# Supplementary Note: Side-Chain Replacements in a Minibinder Against a Bacteroidota Outer Membrane Lipoprotein-Sorting Protein

The target was an outer membrane lipoprotein-sorting protein from Bacteroidota, possibly one domain of it. The binder covered a broad, methionine-rich sheet: target residues M58, I60, M62, M64, M74, M76 and M83 lay on its strands, with V53, I217 and F219 nearby. Polar groups bordered this greasy floor, among them Q113 and Q117 on a helix, Q189 and S208 on strands, and S210 in a loop. The loop residues P97, G98 and M99 formed another edge.

Target sequence: MKSSIVTFLILLFLTVSSNVQAQSLQEVLDKHFKAIGQESLLQKTSFEIKATVKQMGMEIPMTMKMKRPDKFRMEMEMQGQKMIQAYDGENGWMIMPGMGTEPQSLSGPQLEQAKEQANIDGELYNYEEKGSSAAFAGKVNVEGTPMFSIKLTAKDGSVKNYFIDTEKYFIRKVKVKANIQGQEMEIEQNLSEYKEFDGVMMATNIESKSPMGTANIIFEEIKFGITFDDSDFTKP

The binder was a 69-residue minibinder. Its third helix, roughly residues 46 to 67, lay along the sheet, while its second helix reached the P97–M99 loop.

Starting design: KILTKKQVMKIMPDQAKDYYYKHKDKFDEYAKKNSDGGDDDDDDELIYLLLLLPIFIHIIQNFSSIFSQ

Here is the predicted structure of the unmutated complex.
Amino acid sequence: MKSSIVTFLILLFLTVSSNVQAQSLQEVLDKHFKAIGQESLLQKTSFEIKATVKQMGMEIPMTMKMKRPDKFRMEMEMQGQKMIQAYDGENGWMIMPGMGTEPQSLSGPQLEQAKEQANIDGELYNYEEKGSSAAFAGKVNVEGTPMFSIKLTAKDGSVKNYFIDTEKYFIRKVKVKANIQGQEMEIEQNLSEYKEFDGVMMATNIESKSPMGTANIIFEEIKFGITFDDSDFTKP
Amino acid sequence: KILTKKQVMKIMPDQAKDYYYKHKDKFDEYAKKNSDGGDDDDDDELIYLLLLLPIFIHIIQNFSSIFSQ
Repeated sequence: MKSSIVTFLILLFLTVSSNVQAQSLQEVLDKHFKAIGQESLLQKTSFEIKATVKQMGMEIPMTMKMKRPDKFRMEMEMQGQKMIQAYDGENGWMIMPGMGTEPQSLSGPQLEQAKEQANIDGELYNYEEKGSSAAFAGKVNVEGTPMFSIKLTAKDGSVKNYFIDTEKYFIRKVKVKANIQGQEMEIEQNLSEYKEFDGVMMATNIESKSPMGTANIIFEEIKFGITFDDSDFTKP
Repeated sequence: KILTKKQVMKIMPDQAKDYYYKHKDKFDEYAKKNSDGGDDDDDDELIYLLLLLPIFIHIIQNFSSIFSQ
């Protein structure tokens, strides 16, 4: 009798704790998606972002194109150096600095990374369908500001910690532990200057800190509903 | 205003450095085609390429966190 009662209470406690954690996670995510206009984003078929990358004292114009369900092209160009990464829904390719205009096909881990990068809706939206898990990791102070902490563990085991402010439900910081080309890397991204674009709230300043250095990416212009030919994403 | 190759390599992350050395012949060939002076280590074209490399690697490695908010 006592063993059965203790077992029942343990199972009940585990069930209640799991439900409370899942409810807290779902509540934060639902408020986040509402705050950023995720439903409006789902209605956008395509978009173009024009940005400036500031790193190492350089300011490099960048254009990013995305087309549903899973196409993207990112291009940077500076003093005759064209640098591209693209994915057409099946195949990926890139042009690296110093390689001229000859595109190189992506394969193996690089191709898998490009497939993951073609995720227009963000990693938190429908994370279970992507093979990820997420957990509410509590409420913390980040540089004097209260934040909700959400841990996302991707199918490949990579971990991202999202910090969502408790007032506006915007992502303010992402901390990433990733394995890139056999190296364990820690990346921190700080998101600020949120602005509305046709019903979608987006950060327009991203400070990205990584072993590659610190960059600021400034979104200058965001346009939705642009018609792109599929050939814009295909390896030339 | 442009750094020397020695100065750039001092600040270059290991991954970007590894890429440069793995493809050094192509970097040298491209720099030579786009410069007046051939393959001088302080050639402005080569130095510029070396500065762009870690920046591009940074963006492609962090693409989803940057663009898929």

No binding was measured; structures and effects alike are a prediction model's output. Each design below was built on the incumbent, the best design so far, beginning with the starting design.

## 1. K26->R + L52->M + L53->A + I57->V

Four binder residues were replaced. K26 had packed on target M99, L53 on P97 and I57 on M212. L52 had the widest reach, touching target M58, I60, M78, Q81 and M83.

The combination was predicted to give a far looser binder than the incumbent, which was retained. The model could not place this variant reliably, so no new contacts can be described. Alanine and valine are smaller than the residues they replaced, and lost apolar surface may have contributed; the four effects cannot be separated.

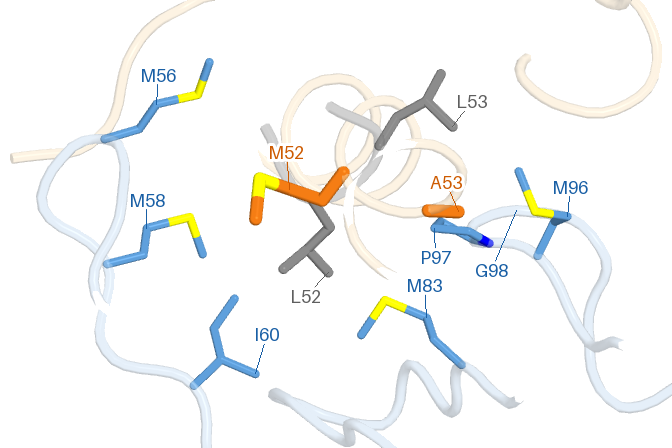
Close-up of L52->M and L53->A, with the variant laid onto the earlier design's pose, showing the old side chains in gray, the new ones in orange and target residues M56, M58, I60, M83, M96, P97 and G98 in blue. Each close-up shows one of several predicted models, with close polar atoms joined by dashes; the text counts only contacts that most of the models share.

## 2. L49->H + F63->Q

Both replacements were on the third helix. L49 had packed on target Q81, P97 and G98. F63 had sat against target M64, F72, M74 and Q117.

The pair was predicted to make binding much weaker, and the incumbent stayed in place. No dependable arrangement at the site emerged for the new side chains. Both changes put a polar group where an apolar one had been, a likely poor match for the methionines and phenylalanine around F63, though neither was tested alone.

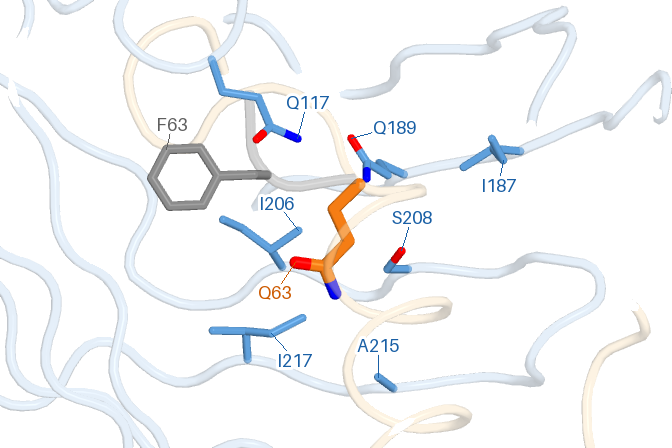
Close-up of F63->Q, with the variant laid onto the earlier design's pose, beside target residues Q117, I187, Q189, I206, S208, A215 and I217.

## 3. Q15->A + L53->Q + F56->P + Q61->V

Q15 had packed on target M212 and L53 on P97. Q61 had made only marginal contact, near Q113, Q117, I180, M185 and M212. F56 had been buried among target M74, M83, I84, M96 and P97.

Against the incumbent, this variant was predicted to lose heavily on affinity, and none of its replacements was kept. Its placement was too uncertain to read contacts from. Losing the large aromatic side chain at position 56 is a plausible contributor, but the set does not isolate it.

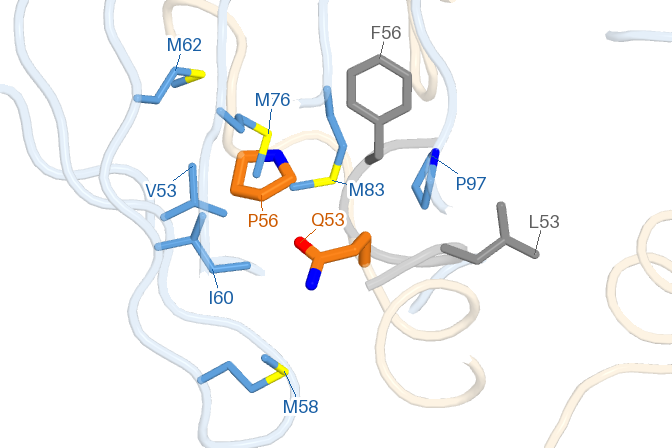
Close-up of F56->P and L53->Q, with the variant laid onto the earlier design's pose, beside target residues V53, M58, I60, M62, M76, M83 and P97.

## 4. Y30->K + I55->L + S64->Q + S68->I

Y30 had grazed target Q81, and S64 had come only loosely near E116, Q117, E123 and K160. I55 had packed on target Q55, M58 and I60. The side chain of S68 had hydrogen-bonded to the backbone of target N119.

The four replacements were predicted to yield a far looser binder than the incumbent, which was unchanged. The model again gave no trustworthy pose. Isoleucine cannot make the side-chain hydrogen bond that S68 had made, which may be part of the cost; the other changes remain confounded with it.

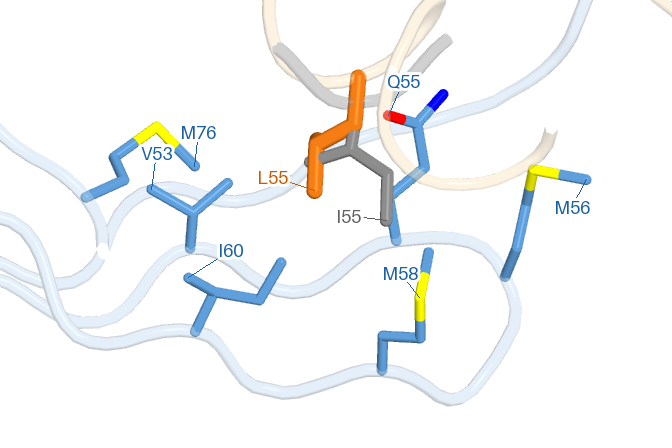
Close-up of I55->L beside target residues V53, Q55, M56, M58, I60 and M76.

## 5. F56->V + I66->K

F56 had filled the space between target M74, M83, I84, M96 and P97. I66, farther along the same helix, had packed on target I206, I217 and F219.

Binding was predicted to become much weaker, so the incumbent was kept. The replaced side chains could not be located with confidence. Lysine would bring a positive charge to an entirely apolar patch, while valine is much smaller than phenylalanine; either or both may have mattered.

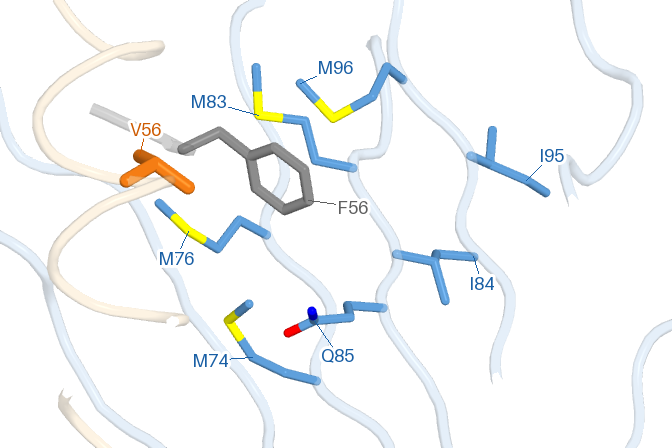
Close-up of F56->V beside target residues M74, M76, M83, I84, Q85, I95 and M96.

## 6. H58->S + F63->W

H58 had hydrogen-bonded to target Q55 and S208 and packed on S208, S210, M212, T214 and A215. F63 had packed on target M64, F72, M74 and Q117.

Against the incumbent, the double variant was predicted to lose on affinity, and it was not carried forward. S58 kept only its packing on target M212. W63 held all of the old contacts and added M62. Elsewhere, I11 reached target M56 and N62 hydrogen-bonded to S208, while F67 gained I49 but lost M62 and F219. The contacts point to the small serine as the likelier liability, although the pair was never separated.

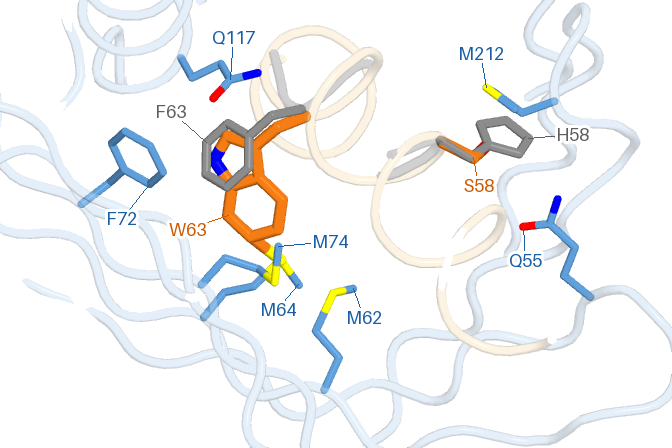
Close-up of H58->S and F63->W beside target residues Q55, M62, M64, F72, M74, Q117 and M212.

## 7. F27->I

This single replacement was on the second helix, where F27 had packed on target P97 and G98.

It was predicted to make the protein a far looser binder than the incumbent, which was again retained. No reliable pose was available for I27. The aromatic ring was lost, but two modest contacts do not explain so large a drop.

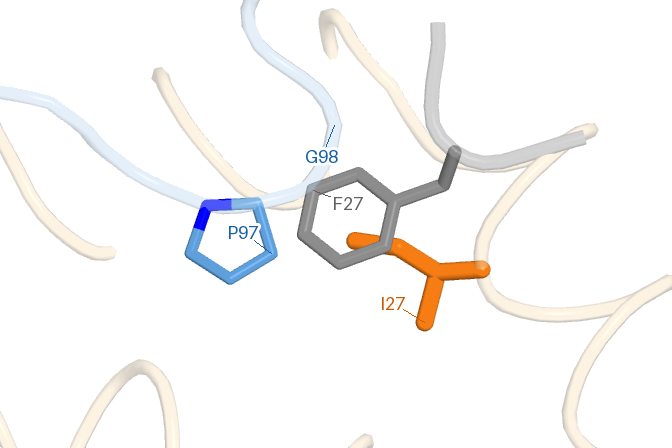
Close-up of F27->I beside target residues P97 and G98.

## 8. K26->R + P54->N + F56->M + N62->D

K26 had packed on target M99, P54 on M56 and N62 on I187. F56 had packed on target M74, M83, I84, M96 and P97.

The combination was predicted to make binding weaker, and the incumbent stood. R26 kept M99 and formed a salt bridge with target E102. D62 gained hydrogen bonds to S208 and S210, plus one from its backbone to Q189. N54 scarcely reached target M56. The binder's new methionine at 56 lost target M74 and P97 but gained M76 and M94. The added polar contacts evidently did not compensate in the model; losing the aromatic ring at 56 is one possible reason.

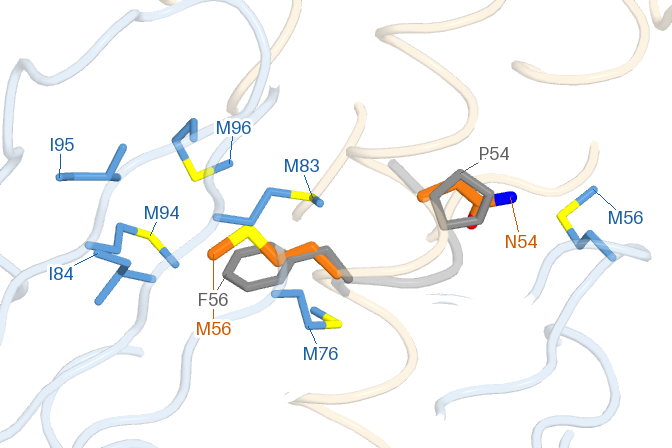
Close-up of F56->M and P54->N beside target residues M56, M76, M83, I84, M94, I95 and M96.

## 9. I55->V + F56->L

These neighbors both faced the sheet. I55 had packed on target Q55, M58 and I60, and F56 on M74, M83, I84, M96 and P97.

Against the incumbent, this variant was predicted to lose by a wide margin on affinity, and neither replacement was adopted. Its position on the target was unresolved. Both new side chains are apolar but smaller, so poorer filling of the surface is a reasonable inference, with the two contributions unresolved.

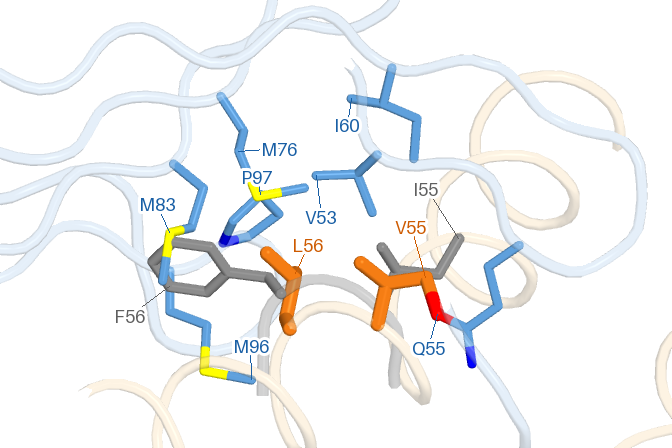
Close-up of F56->L and I55->V beside target residues V53, Q55, I60, M76, M83, M96 and P97.

## 10. P54->A

P54 lay within the third helix and had packed on target M56.

The replacement was predicted to give a tighter binder than the incumbent, and P54->A was carried forward. A54 itself made no steady contact with the target. Around it, I11 and L51 gained packing on target M56, and Y48 gained a hydrogen bond to Q79; Q15 lost M212, F27 lost G98 and L52 lost I60. The same shifts had accompanied the weaker design 8, so they do not explain the gain. Alanine generally suits a helix better than proline, which may have helped.

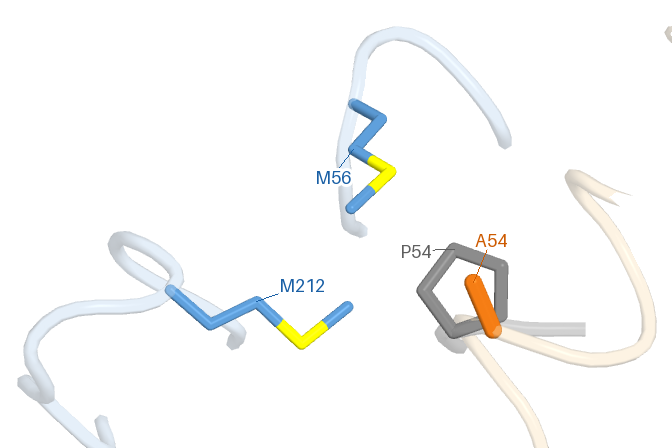
Close-up of P54->A beside target residues M56 and M212.

## 11. L49->F + L52->V + I57->V + I59->M

In the new incumbent, L49 packed on target Q81 and G98, I57 on M96, and I59 on V53 and I217. L52 touched target M58, M78, Q81, M83 and P97.

Together the replacements were predicted to make binding much weaker, and the incumbent holding A54 was kept. No credible set of new contacts was obtained. Valine is smaller than leucine, and reduced reach at the well-connected position 52 may have contributed, but three other changes accompanied it.

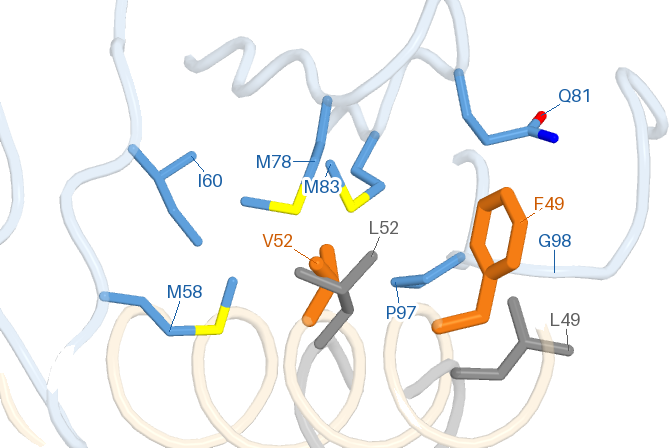
Close-up of L52->V and L49->F beside target residues M58, I60, M78, Q81, M83, P97 and G98.

## 12. S64->N

S64 had made only slight contact with target E116 and Q117.

Against the incumbent, the S64->N variant was predicted to tie on affinity, and S64 was retained. N64 stayed just as loosely near the same two residues. Elsewhere, Q15 gained packing on target Q110 and S68 on G122. A side chain so little engaged probably had little influence either way.

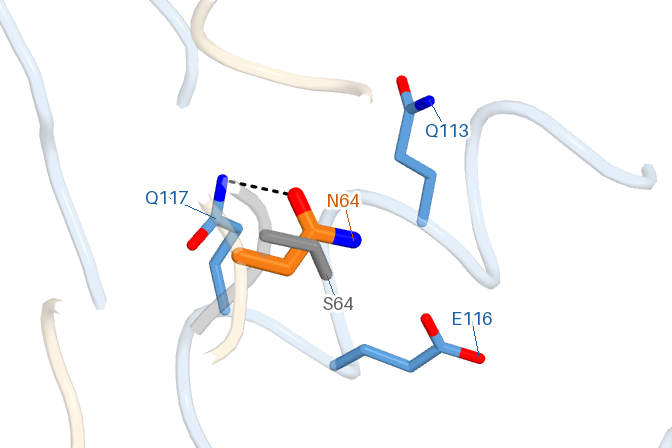
Close-up of S64->N beside target residues Q113, E116 and Q117.

## 13. Y48->F + L51->K

Y48 had packed on target M58 and Q79, with a hydrogen bond to Q79. L51 had packed on target M56 and M58.

The pair was predicted to produce a tighter binder than the incumbent, and both replacements were carried forward with A54. F48 gave up the hydrogen bond but added packing on target M78. K51 kept both of its methionine contacts. D14 gained packing and a backbone hydrogen bond to Q183, and Q15 gained Q181; H58 lost Q55, F63 lost I206 and N62 lost its backbone hydrogen bond to Q189. The less polar phenylalanine may suit the methionines better, but the gain cannot be assigned to either change.

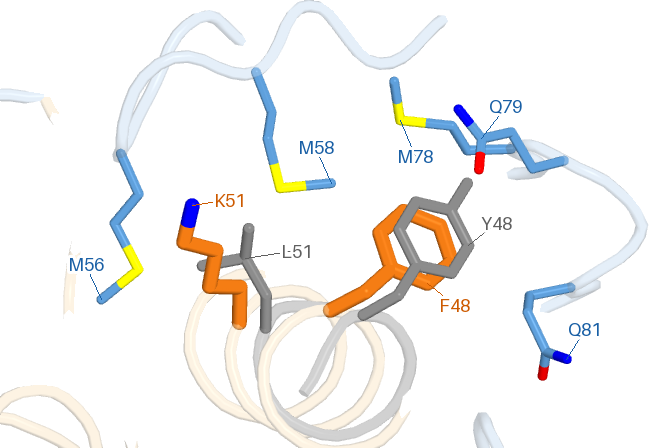
Close-up of Y48->F and L51->K beside target residues M56, M58, M78, Q79 and Q81.

## 14. P13->L + K51->Y + H58->T + S65->D

P13 had packed on target M212, K51 on M56 and M58, and S65 on Q189. H58 had packed on target M212 and hydrogen-bonded to S208.

Binding was predicted to be much weaker, and the incumbent was retained. L13 moved to target M56, and Y51 kept both methionines. T58 contacted only Q55. D65 lost Q189 and lay near target E123, which carries the same charge. L3, V8 and M9 gained contacts with P211, M212 and M56 respectively, while I11 lost M56 and D14 lost Q183. Repulsion at D65 probably contributed, in a share that remains unknown.

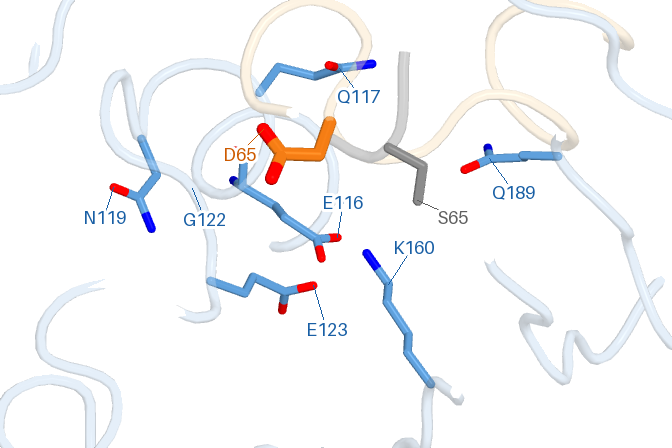
Close-up of S65->D beside target residues E116, Q117, N119, G122, E123, K160 and Q189.

## 15. I59->F + I66->V

I59 had packed on target V53, M62, M74 and I217, and I66 on I206, I217 and F219.

Against the incumbent, the double variant was predicted to tie on affinity, and neither change was kept. F59 exchanged target V53 for M76, while V66 retained only F219. V8 gained M56, and the backbones of N62 and F63 gained hydrogen bonds to Q189 and Q117. D14 lost its contacts with Q183, and Q15 lost Q181. These gains and losses may have offset one another.

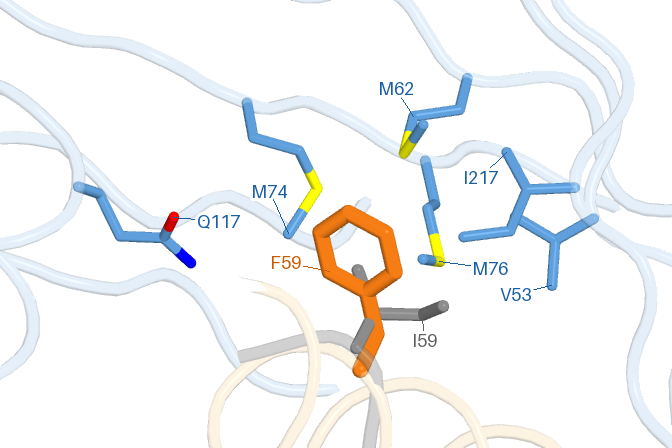
Close-up of I59->F beside target residues V53, M62, M74, M76, Q117 and I217.

## 16. F48->R + I55->E + F56->W + I60->E

F48 had packed on target M58, M78 and Q79, I55 on Q55, M56 and I60, and F56 on M74, M83, I84 and M96. I60 had packed on target Q85 and Q113, with a backbone hydrogen bond to Q117.

The set was predicted to give a far looser binder than the incumbent, which did not change. The model offered no settled pose. Three of the replacements introduced charge along a largely apolar face, a likely source of trouble; the separate effect of tryptophan cannot be judged.

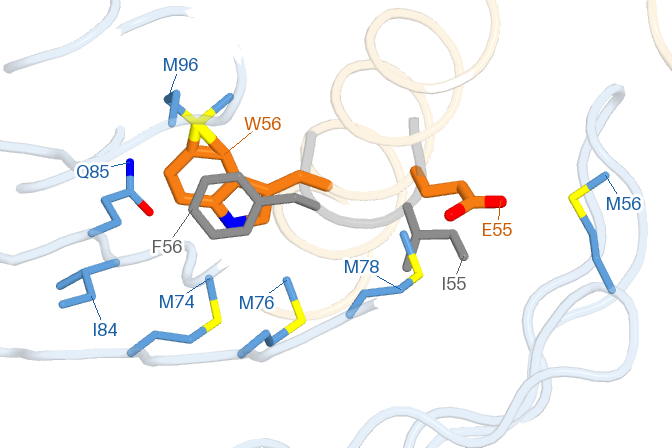
Close-up of F56->W and I55->E beside target residues M56, M74, M76, M78, I84, Q85 and M96.

## 17. K10->D + H58->Y + S65->T + S68->N

K10 had no steady target contact. H58 had packed on target M212 and hydrogen-bonded to S208, and S65 had packed on Q189. S68 had packed on I120 and hydrogen-bonded to the backbone of target N119.

The combination was predicted to make binding stronger, and all four replacements joined A54, F48 and K51 in the incumbent. Y58 hydrogen-bonded to both S208 and S210 and packed on them and M212. T65 packed on K160 and hydrogen-bonded to Q189. N68 kept its old contacts and added a hydrogen bond to the backbone of Q117. D10 still touched nothing steadily. F56 gained Q85 and F67 gained M74. The larger, still polar side chains at 58 and 68 plausibly helped, without a way to divide the credit.

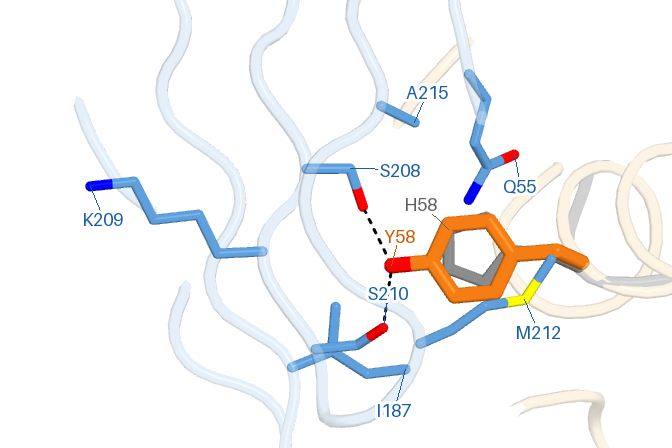
Close-up of H58->Y beside target residues Q55, I187, S208, K209, S210, M212 and A215.

## 18. F27->I + I59->V

F27 had packed on target P97 and M99, and I59 on V53, M62, M74 and I217.

Against the incumbent, this variant was predicted to tie on affinity, and it was not adopted. I27 kept M99 but lost P97. V59 kept M62 and M74, gained M76, and lost V53 and I217. I55 gained V53, Q69 gained M202, and T65 exchanged packing on K160 for Q189; F56 lost Q85 and Y58 lost its packing on S210. The contacts do not show why F27->I, so costly alone in the starting design, was tolerated here.

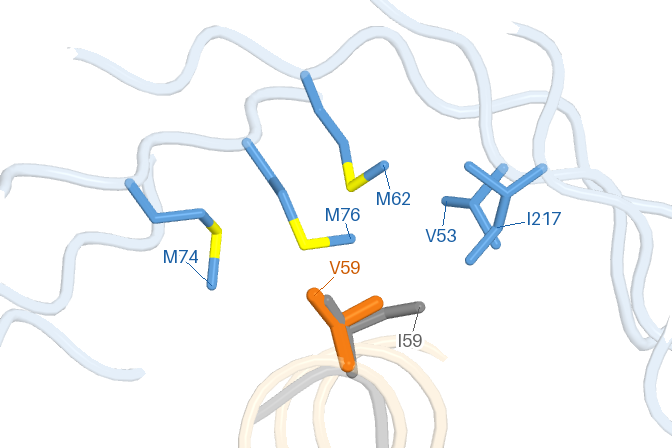
Close-up of I59->V beside target residues V53, M62, M74, M76 and I217.

## Final design

The best design was the seventeenth, carrying K10->D, Y48->F, L51->K, P54->A, H58->Y, S65->T and S68->N. It was predicted to bind far more tightly than the starting design.

Final design: KILTKKQVMDIMPDQAKDYYYKHKDKFDEYAKKNSDGGDDDDDDELIFLLKLLAIFIYIIQNFSTIFNQ

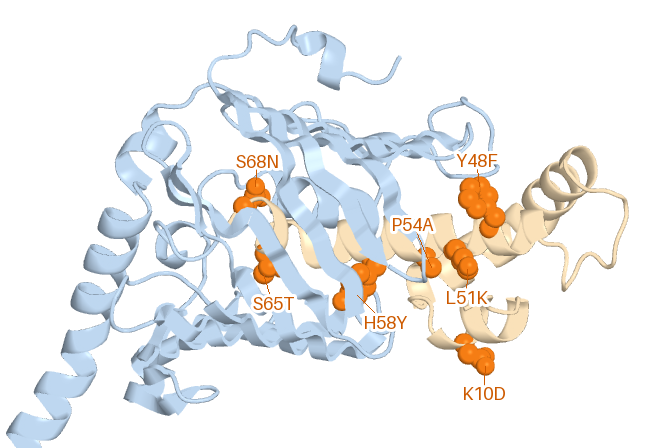
The whole final complex, with the target in pale blue, the binder in pale orange and the side chains that differ from the start as orange spheres.

## What this target wants from a binder

The predictions favor a third helix with a continuous apolar face. Binder L52, I55, F56 and F63 carry much of it, against the target's methionines, I60, I84 and F72. No replacement tried at these four positions appeared in an improved design, including the apolar ones, but all were tested in combinations. Phenylalanine at 48 also fits this surface. Position 59 is more forgiving: phenylalanine and valine each appeared in a design that tied.

The edges favor polar side chains with enough reach. Tyrosine at 58 meets S208 and S210, threonine at 65 meets Q189 and K160, and asparagine at 68 meets the backbone of Q117 and N119. These three arrived together, so their individual worth is unproven. Lysine is compatible with position 51, beside target M56 and M58, and alanine is preferred to proline at 54, the one gain that came from a single replacement.

The predictions advise against placing charge at 48, 55, 60 or 66, or a negative charge at 65 near target E123, though each warning comes from a combined design. Small side chains at 58 also look unpromising. F27 is best left alone unless its surroundings have changed, since its replacement was costly in one context and tolerated in another.